Nanobody mutations against ribosome-binding factor A

The target is ribosome-binding factor A from Thermosulfidibacter takaii.

Target sequence: MMKGYKRTDRLAELIREEIADILISGSVKDLDIGFVTITRVKVSADLSFADVYFSVLDGSWDYTKQQLEMHRVEIQSYIGRDLRLKRLPKLRFFEDRSLEHVERIETLLKRIKDEEECS

Starting nanobody, numbered sequentially: QVQLQESGGGLVQAGGSLRLSCAASERGVRPYLMGWFRQAPGREREFLAQIKWLDDKTYYAESVKDRTTISRDNAKNTVYLEMNNLNADDTGIYFCAALALTLGPGRRQTVYWGQGTQVTVSS

Backbone model:
Amino acid sequence: MMKGYKRTDRLAELIREEIADILISGSVKDLDIGFVTITRVKVSADLSFADVYFSVLDGSWDYTKQQLEMHRVEIQSYIGRDLRLKRLPKLRFFEDRSLEHVERIETLLKRIKDEEECS
Amino acid sequence: QVQLQESGGGLVQAGGSLRLSCAASERGVRPYLMGWFRQAPGREREFLAQIKWLDDKTYYAESVKDRTTISRDNAKNTVYLEMNNLNADDTGIYFCAALALTLGPGRRQTVYWGQGTQVTVSS
Repeated sequence: MMKGYKRTDRLAELIREEIADILISGSVKDLDIGFVTITRVKVSADLSFADVYFSVLDGSWDYTKQQLEMHRVEIQSYIGRDLRLKRLPKLRFFEDRSLEHVERIETLLKRIKDEEECS
Repeated sequence: QVQLQESGGGLVQAGGSLRLSCAASERGVRPYLMGWFRQAPGREREFLAQIKWLDDKTYYAESVKDRTTISRDNAKNTVYLEMNNLNADDTGIYFCAALALTLGPGRRQTVYWGQGTQVTVSS
């Protein structure tokens, strides 16, 4: 359809990968997070914003969001440097609780399967 | 891909201790973080402890912090959980988890789970 739409999809994927690397590498000092995954990134058409969706496993939703927001500028700096961006979209962080629901279902199905095999 | 195998569960007397092991086998993925969770029947899964692979920094859930230790043996690619002064509320299935990046283009953070090991605390 539009080239701008496909370009922002590519940038969103690159940003998602880069944030994932930044979070696990220890590059951002004092970032206090645990089991956090970046599930999706959406970049606005004008490249002003990158909406970053994250999930946690330890229930630390508010604390994790606070940590990401506190370090937003430093995270953005690494993204811009590593991806060599001329325009650096502002990160906005959002919770993605859909994985929490899926994991509960998978846990239940695993238990049912195990009981059937052992019975 | 990462495969995790827990061991060390079983029946423990109240006031006793547990020591669980989680052996990781993998090729092509580098774990960043490993940790332990548990789930009692009818309850949500509860975070217990984590250890970062690069610097061995640890973090513990407040509810168990005073009696729990997570550690690892890099040579064996194994993570351990020790918990003392057990009580009935500690009964449940204990799961090892690892957070890693997949290899190749489109790298994604992925959480890998073990099958779990049952710990039962009797009075």

All structures, and all gains or losses in binding, are computed rather than measured.

1. What does Leu99Phe in CDR3 do to the starting nanobody, the first template? Result: Predicted binding is weaker, and the template stays. Leucine packs against target Phe35; phenylalanine keeps that contact and adds Val36. The contacts do not explain the loss, though the ring may fit less comfortably.

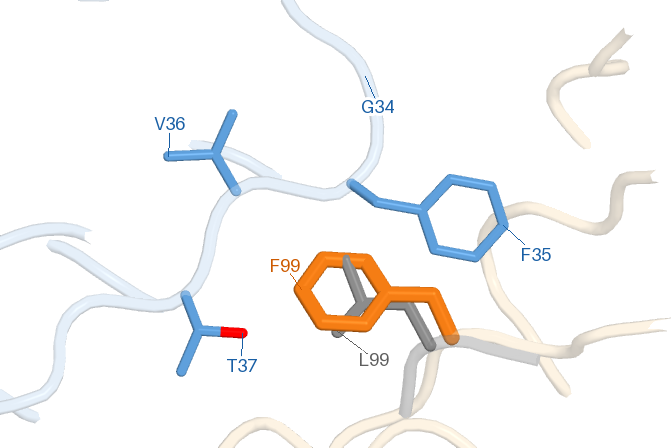
Leu99Phe near target Phe35 and Val36, with the old side chain gray, the new one orange and target residues blue. Throughout, dashed lines are the polar contacts of just the one model drawn; the text goes by what most predictions agree on, which may be fewer bonds.

2. What follows from Tyr32Arg + Leu33Ile + Gly106Val + Arg108Lys? Result: The predicted effect is negative, so none is kept. In CDR1, residue 32 still meets target Ile24, and residue 33 still meets Gly34 and Phe35. In CDR3, Val106 lacks glycine's backbone hydrogen bond to target Glu17, and Lys108 lacks arginine's contacts with Arg16 and Thr39. Loosening this loop may be the cost.

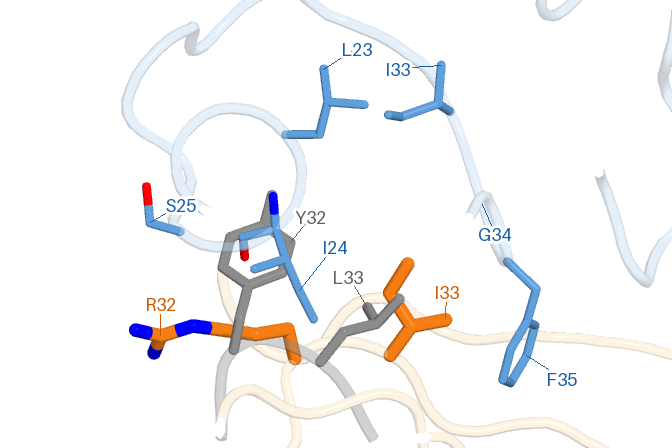
Leu33Ile and Tyr32Arg near target Ile24, Gly34 and Phe35.

3. How does Leu33Val fare in CDR1? Result: The modelled interface improves, making this mutant the template. Valine gives up target Gly34 but keeps Phe35, while binder Tyr32 gains packing on target Ile33 and Gly34 and a hydrogen bond to the Ile33 backbone. The shorter side chain may let CDR1 settle closer.

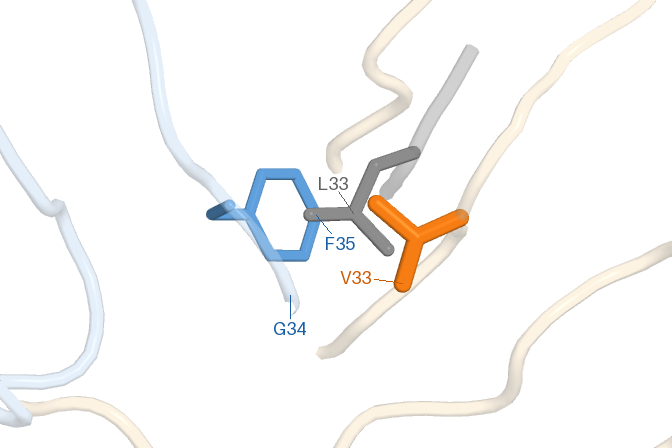
Leu33Val beside target Gly34 and Phe35.

4. What is the effect of Gly35Glu + Leu99Ile + Leu101Gln + Arg107Ile? Result: Predicted binding is far weaker, with no reliable pose, and the template stands. In the template, CDR1 Gly35 grazes target Phe35, while in CDR3 Leu99 packs on Phe35, Leu101 lies against Asp21 and Ile24, and Arg107 forms a salt bridge with Asp21. Placing a charge beside the aromatic ring or removing the salt bridge could each do harm.

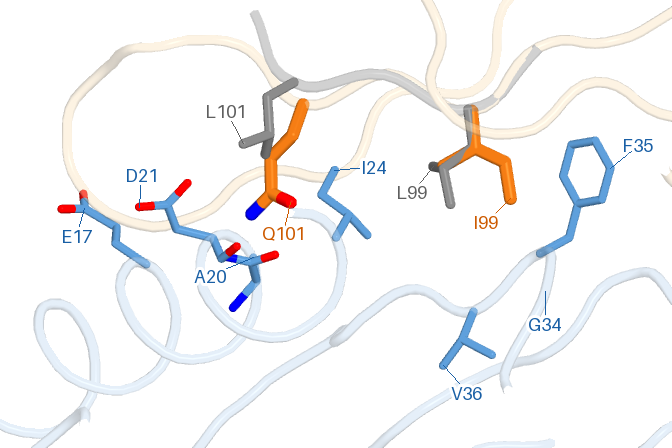
Leu99Ile and Leu101Gln overlaid on the template's pose near target Asp21, Ile24 and Phe35.

5. What comes of Val33Asn + Leu54Ile + Thr102Ser? Result: Predicted binding is essentially unchanged, as is the template. Asn33 retains packing on target Phe35 and hydrogen-bonds to the Gly34 backbone. Residue 54 in CDR2 remains peripheral, and residue 102 in CDR3 makes no lasting contact. New hydrogen bonds from binder Gln50 and Tyr59 may offset Tyr32's lost hold on target Ile33 and Gly34.

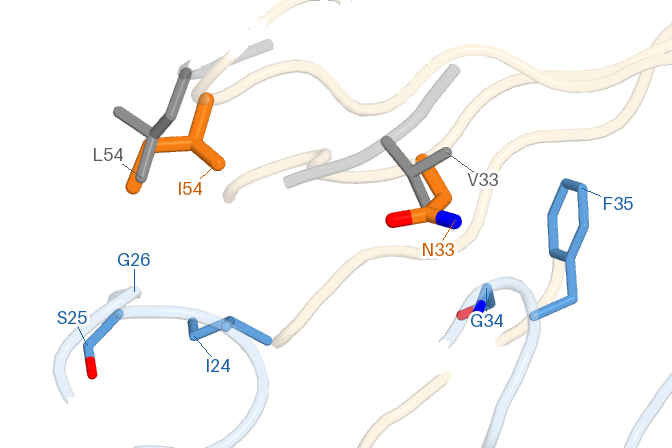
Val33Asn and Leu54Ile near target Ile24, Ser25, Gly34 and Phe35.

6. How does the interface respond to Tyr32Arg + Gly35Asp + Lys52Tyr + Leu99Met? Result: The modelled interface deteriorates sharply, leaving no trustworthy pose, and the mutant is dropped. The template's Tyr32 and CDR2 Lys52 both hydrogen-bond to the target Ile33 backbone, and Lys52 pairs with Asp32, a salt bridge tyrosine cannot make. Position 35 again turns acidic near target Phe35, where Leu99 packs. No single cause can be separated out.

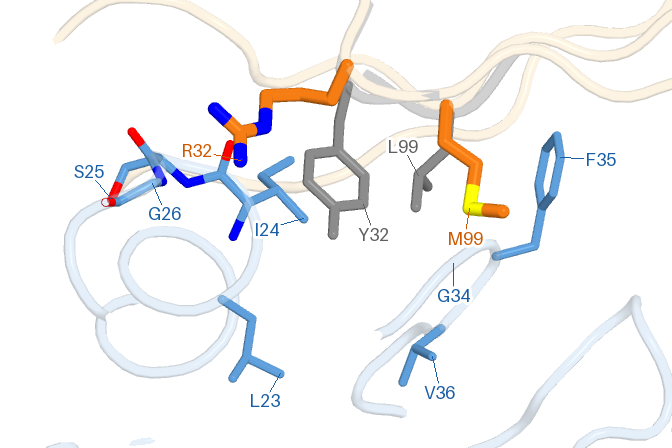
Tyr32Arg and Leu99Met overlaid on the template's pose near target Ile24, Gly34 and Phe35.

7. What happens with Tyr32Phe + Gly35Val + Arg107His + Gln109Phe? Result: The predicted effect is strongly negative, the pose is uncertain, and nothing carries forward. The template's CDR3 Gln109 packs on target Ala20 and Thr37 and hydrogen-bonds to the backbone of Val36 and Ile38. Phenylalanine has no polar group to replace this amide or Tyr32's hydroxyl. Histidine is also a poor stand-in for arginine opposite target Asp21, and Val35 adds bulk near Phe35.

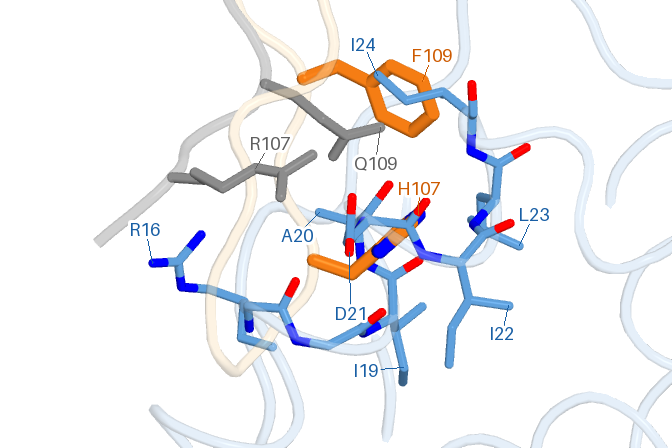
Gln109Phe and Arg107His overlaid on the template's pose near target Glu17, Ala20 and Asp21.

8. What does Leu101Gln + Arg107Lys + Arg108Asn do in CDR3? Result: The predicted effect is neutral, so the template remains. Gln101 trades packing on target Asp21 and Ile24 for a hydrogen bond to Asp21, and Lys107 preserves the salt bridge there. Asn108 hydrogen-bonds to target Arg16, which arginine only brushed, but binder Gln109 loses its bond to Ile38. The exchanges appear to balance.

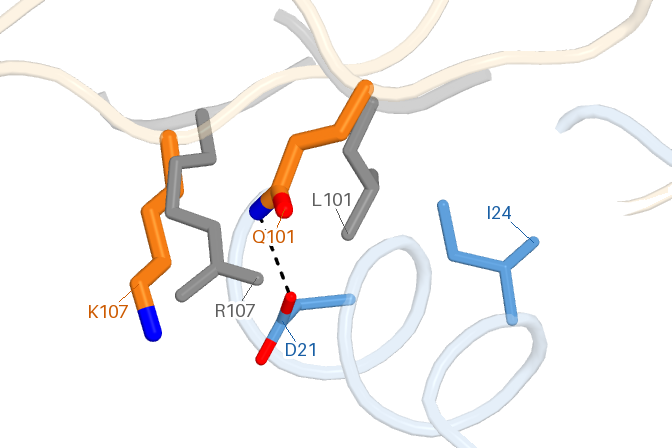
Leu101Gln and Arg107Lys near target Asp21 and Ile24, with the old binder overlaid on the new pose.

9. How does Gly28Asn + Pro31Ile + Lys52Arg + Leu54Ile fare? Result: The set is predicted to boost binding and becomes the template. Arg52 gives up lysine's salt bridge with target Asp32 but hydrogen-bonds to the backbone of Leu31 as well as Ile33, as its branched, donor-rich tip allows. Ile54 stays marginal. CDR1 residues 28 and 31 have no steady contact before or after, yet may reshape their loop, since binder Arg30 now pairs with target Asp21. The credit belongs to the group.

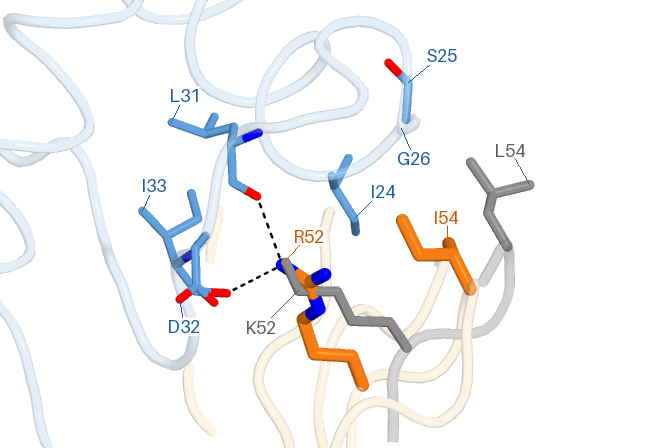
Lys52Arg and Leu54Ile near target Ile24, Gly26, Leu31, Asp32 and Ile33.

10. What follows from Tyr32Gln + Arg52Tyr + Arg107Lys + Gln109Ile? Result: Predicted binding is much weaker, no dependable pose emerges, and the template holds. Its residues 32, 52 and 109 all hydrogen-bond to target backbone, and Arg107 pairs with target Glu17, Glu18 and Asp21. Lysine was tolerated in mutant 8, so suspicion falls more on the other mutations, including isoleucine's lack of an amide.

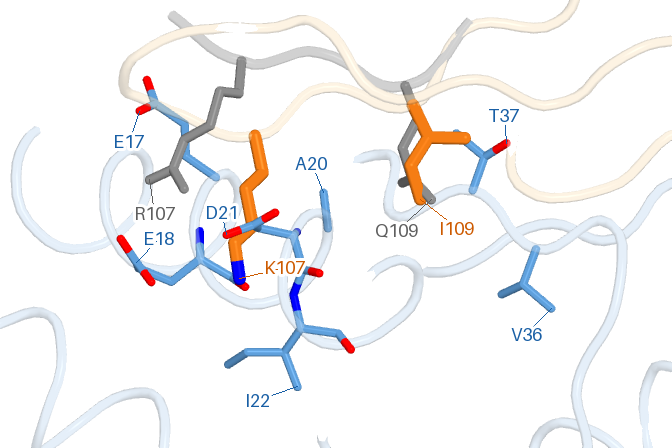
Arg107Lys and Gln109Ile overlaid on the template's pose near target Glu17, Asp21, Val36 and Thr37.

11. What is the effect of Tyr32Gly + Asp55Asn + Thr102Ser? Result: Predicted binding is stronger, and all three enter the template. Glycine surrenders tyrosine's packing on target Ile24 and Gly34 and its bond to Ile33. Binder Val33 now reaches Gly34, while Arg52 packs on Ile33 and shifts a hydrogen bond from that residue to the Leu23 backbone. Removing the ring may free these neighbors, although residues 55 (CDR2) and 102, neither in steady contact, could contribute indirectly.

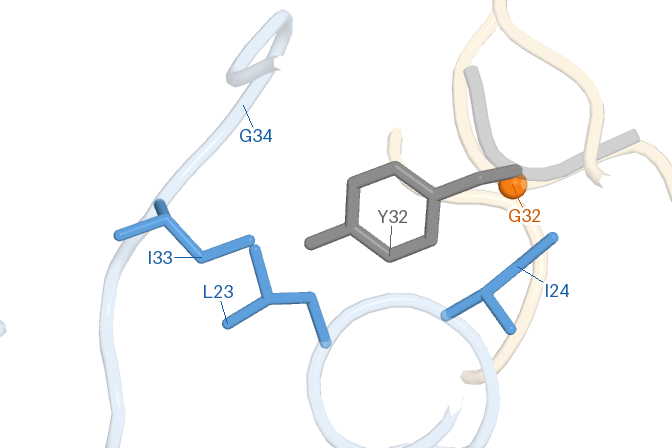
Tyr32Gly near target Leu23, Ile24, Ile33 and Gly34.

12. What comes of Arg52Met + Ala100Leu + Arg107Thr? Result: The modelled interface deteriorates greatly, and the mutant is set aside. The pose shifts. Met52 packs on target Ile24 in place of bonding to Leu23 and Leu31, and CDR3 Leu100, like alanine, only skims the target. Thr107 keeps a backbone bond to target Arg16 but loses the salt bridges to Glu17, Glu18 and Asp21. Both arginines probably served as anchors.

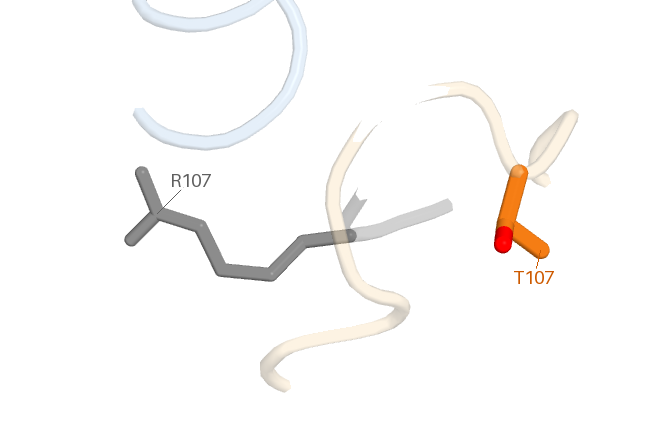
Arg107Thr, with the old binder overlaid on the new pose and no target residue near enough to draw.

13. What happens with Arg30Phe + Ile54Thr + Leu99Ile + Arg108Ser? Result: The combination is predicted to diminish binding and is not adopted. Phe30 still packs on target Ile24 but cannot form arginine's salt bridge with Asp21, a plausible cost. Thr54 remains peripheral. Ile99 adds target Ile24 to Phe35 and Val36, and Ser108 removes a positive charge near Arg16, but neither rescues the mutant.

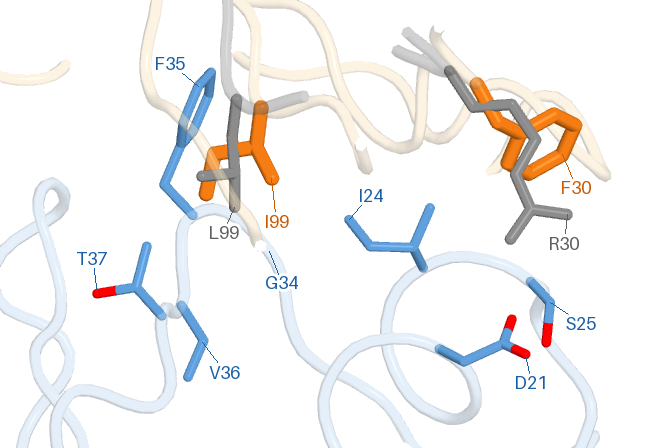
Leu99Ile and Arg30Phe near target Asp21, Ile24, Phe35 and Val36.

14. How does Ala98Tyr + Gly106His + Arg108Leu fare in CDR3? Result: Predicted binding is far weaker, and the template is retained. Residue 98 only grazes target Phe35 either way. His106 hydrogen-bonds to target Glu13 where glycine skimmed Glu17, and Leu108 relieves the like-charge pairing with Arg16. Binder Arg30 and Arg52 lose packing, and Arg107 loses target Glu18. Added bulk may strain the loop, but the contacts hardly explain so large a drop.

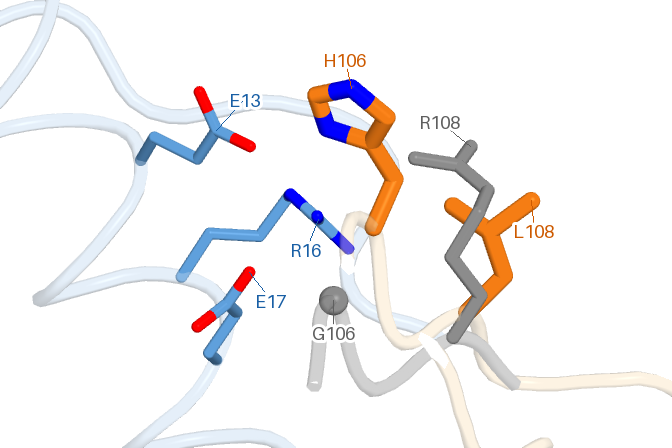
Gly106His and Arg108Leu near target Glu13, Arg16 and Glu17.

15. What does Arg107Lys do alone? Result: Predicted binding holds about level, and the template keeps arginine. Lysine loses the salt bridges to target Glu17 and Glu18 but retains the one to Asp21, along with packing on Glu17 and the backbone bond to Arg16. A long, positive side chain reaching Asp21 seems sufficient.

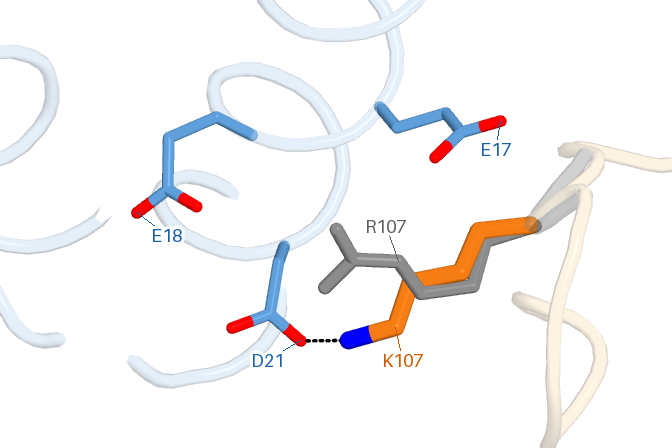
Arg107Lys beside target Glu17, Glu18 and Asp21.

The best design is mutant 11, carrying Gly28Asn + Pro31Ile + Tyr32Gly + Leu33Val + Lys52Arg + Leu54Ile + Asp55Asn + Thr102Ser. Its interface is modelled with confidence, and its predicted binding is far stronger than the starting nanobody's.

Final sequence: QVQLQESGGGLVQAGGSLRLSCAASERNVRIGVMGWFRQAPGREREFLAQIRWINDKTYYAESVKDRTTISRDNAKNTVYLEMNNLNADDTGIYFCAALALSLGPGRRQTVYWGQGTQVTVSS

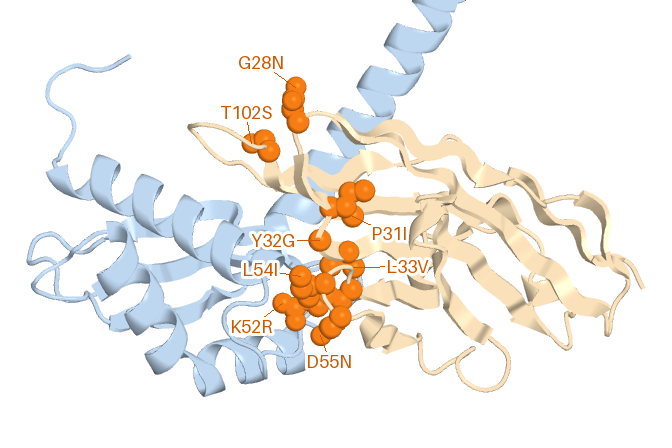
The final complex, with the target pale blue, the binder pale orange and side chains that differ from the start as orange spheres.

The predictions favor nonpolar cover for target Phe35 from binder Val33, Phe37, Ala97 and Leu99, with Val111 and Trp113 on target Leu57. They favor positive charge at binder positions 30 and 107, facing the acidic helix around Asp21, and hydrogen-bonding side chains, Arg52 and Gln109, against exposed target backbone. Small residues suit positions 32 and 33, though only Leu33Val is tested alone.

They disfavor phenylalanine at binder position 99. Mutants that replace Gly35, Gly106 or Gln109, or remove the positive charge at 30, 52 or 107, also all fare worse, but each carries several mutations, so these cautions remain inferences.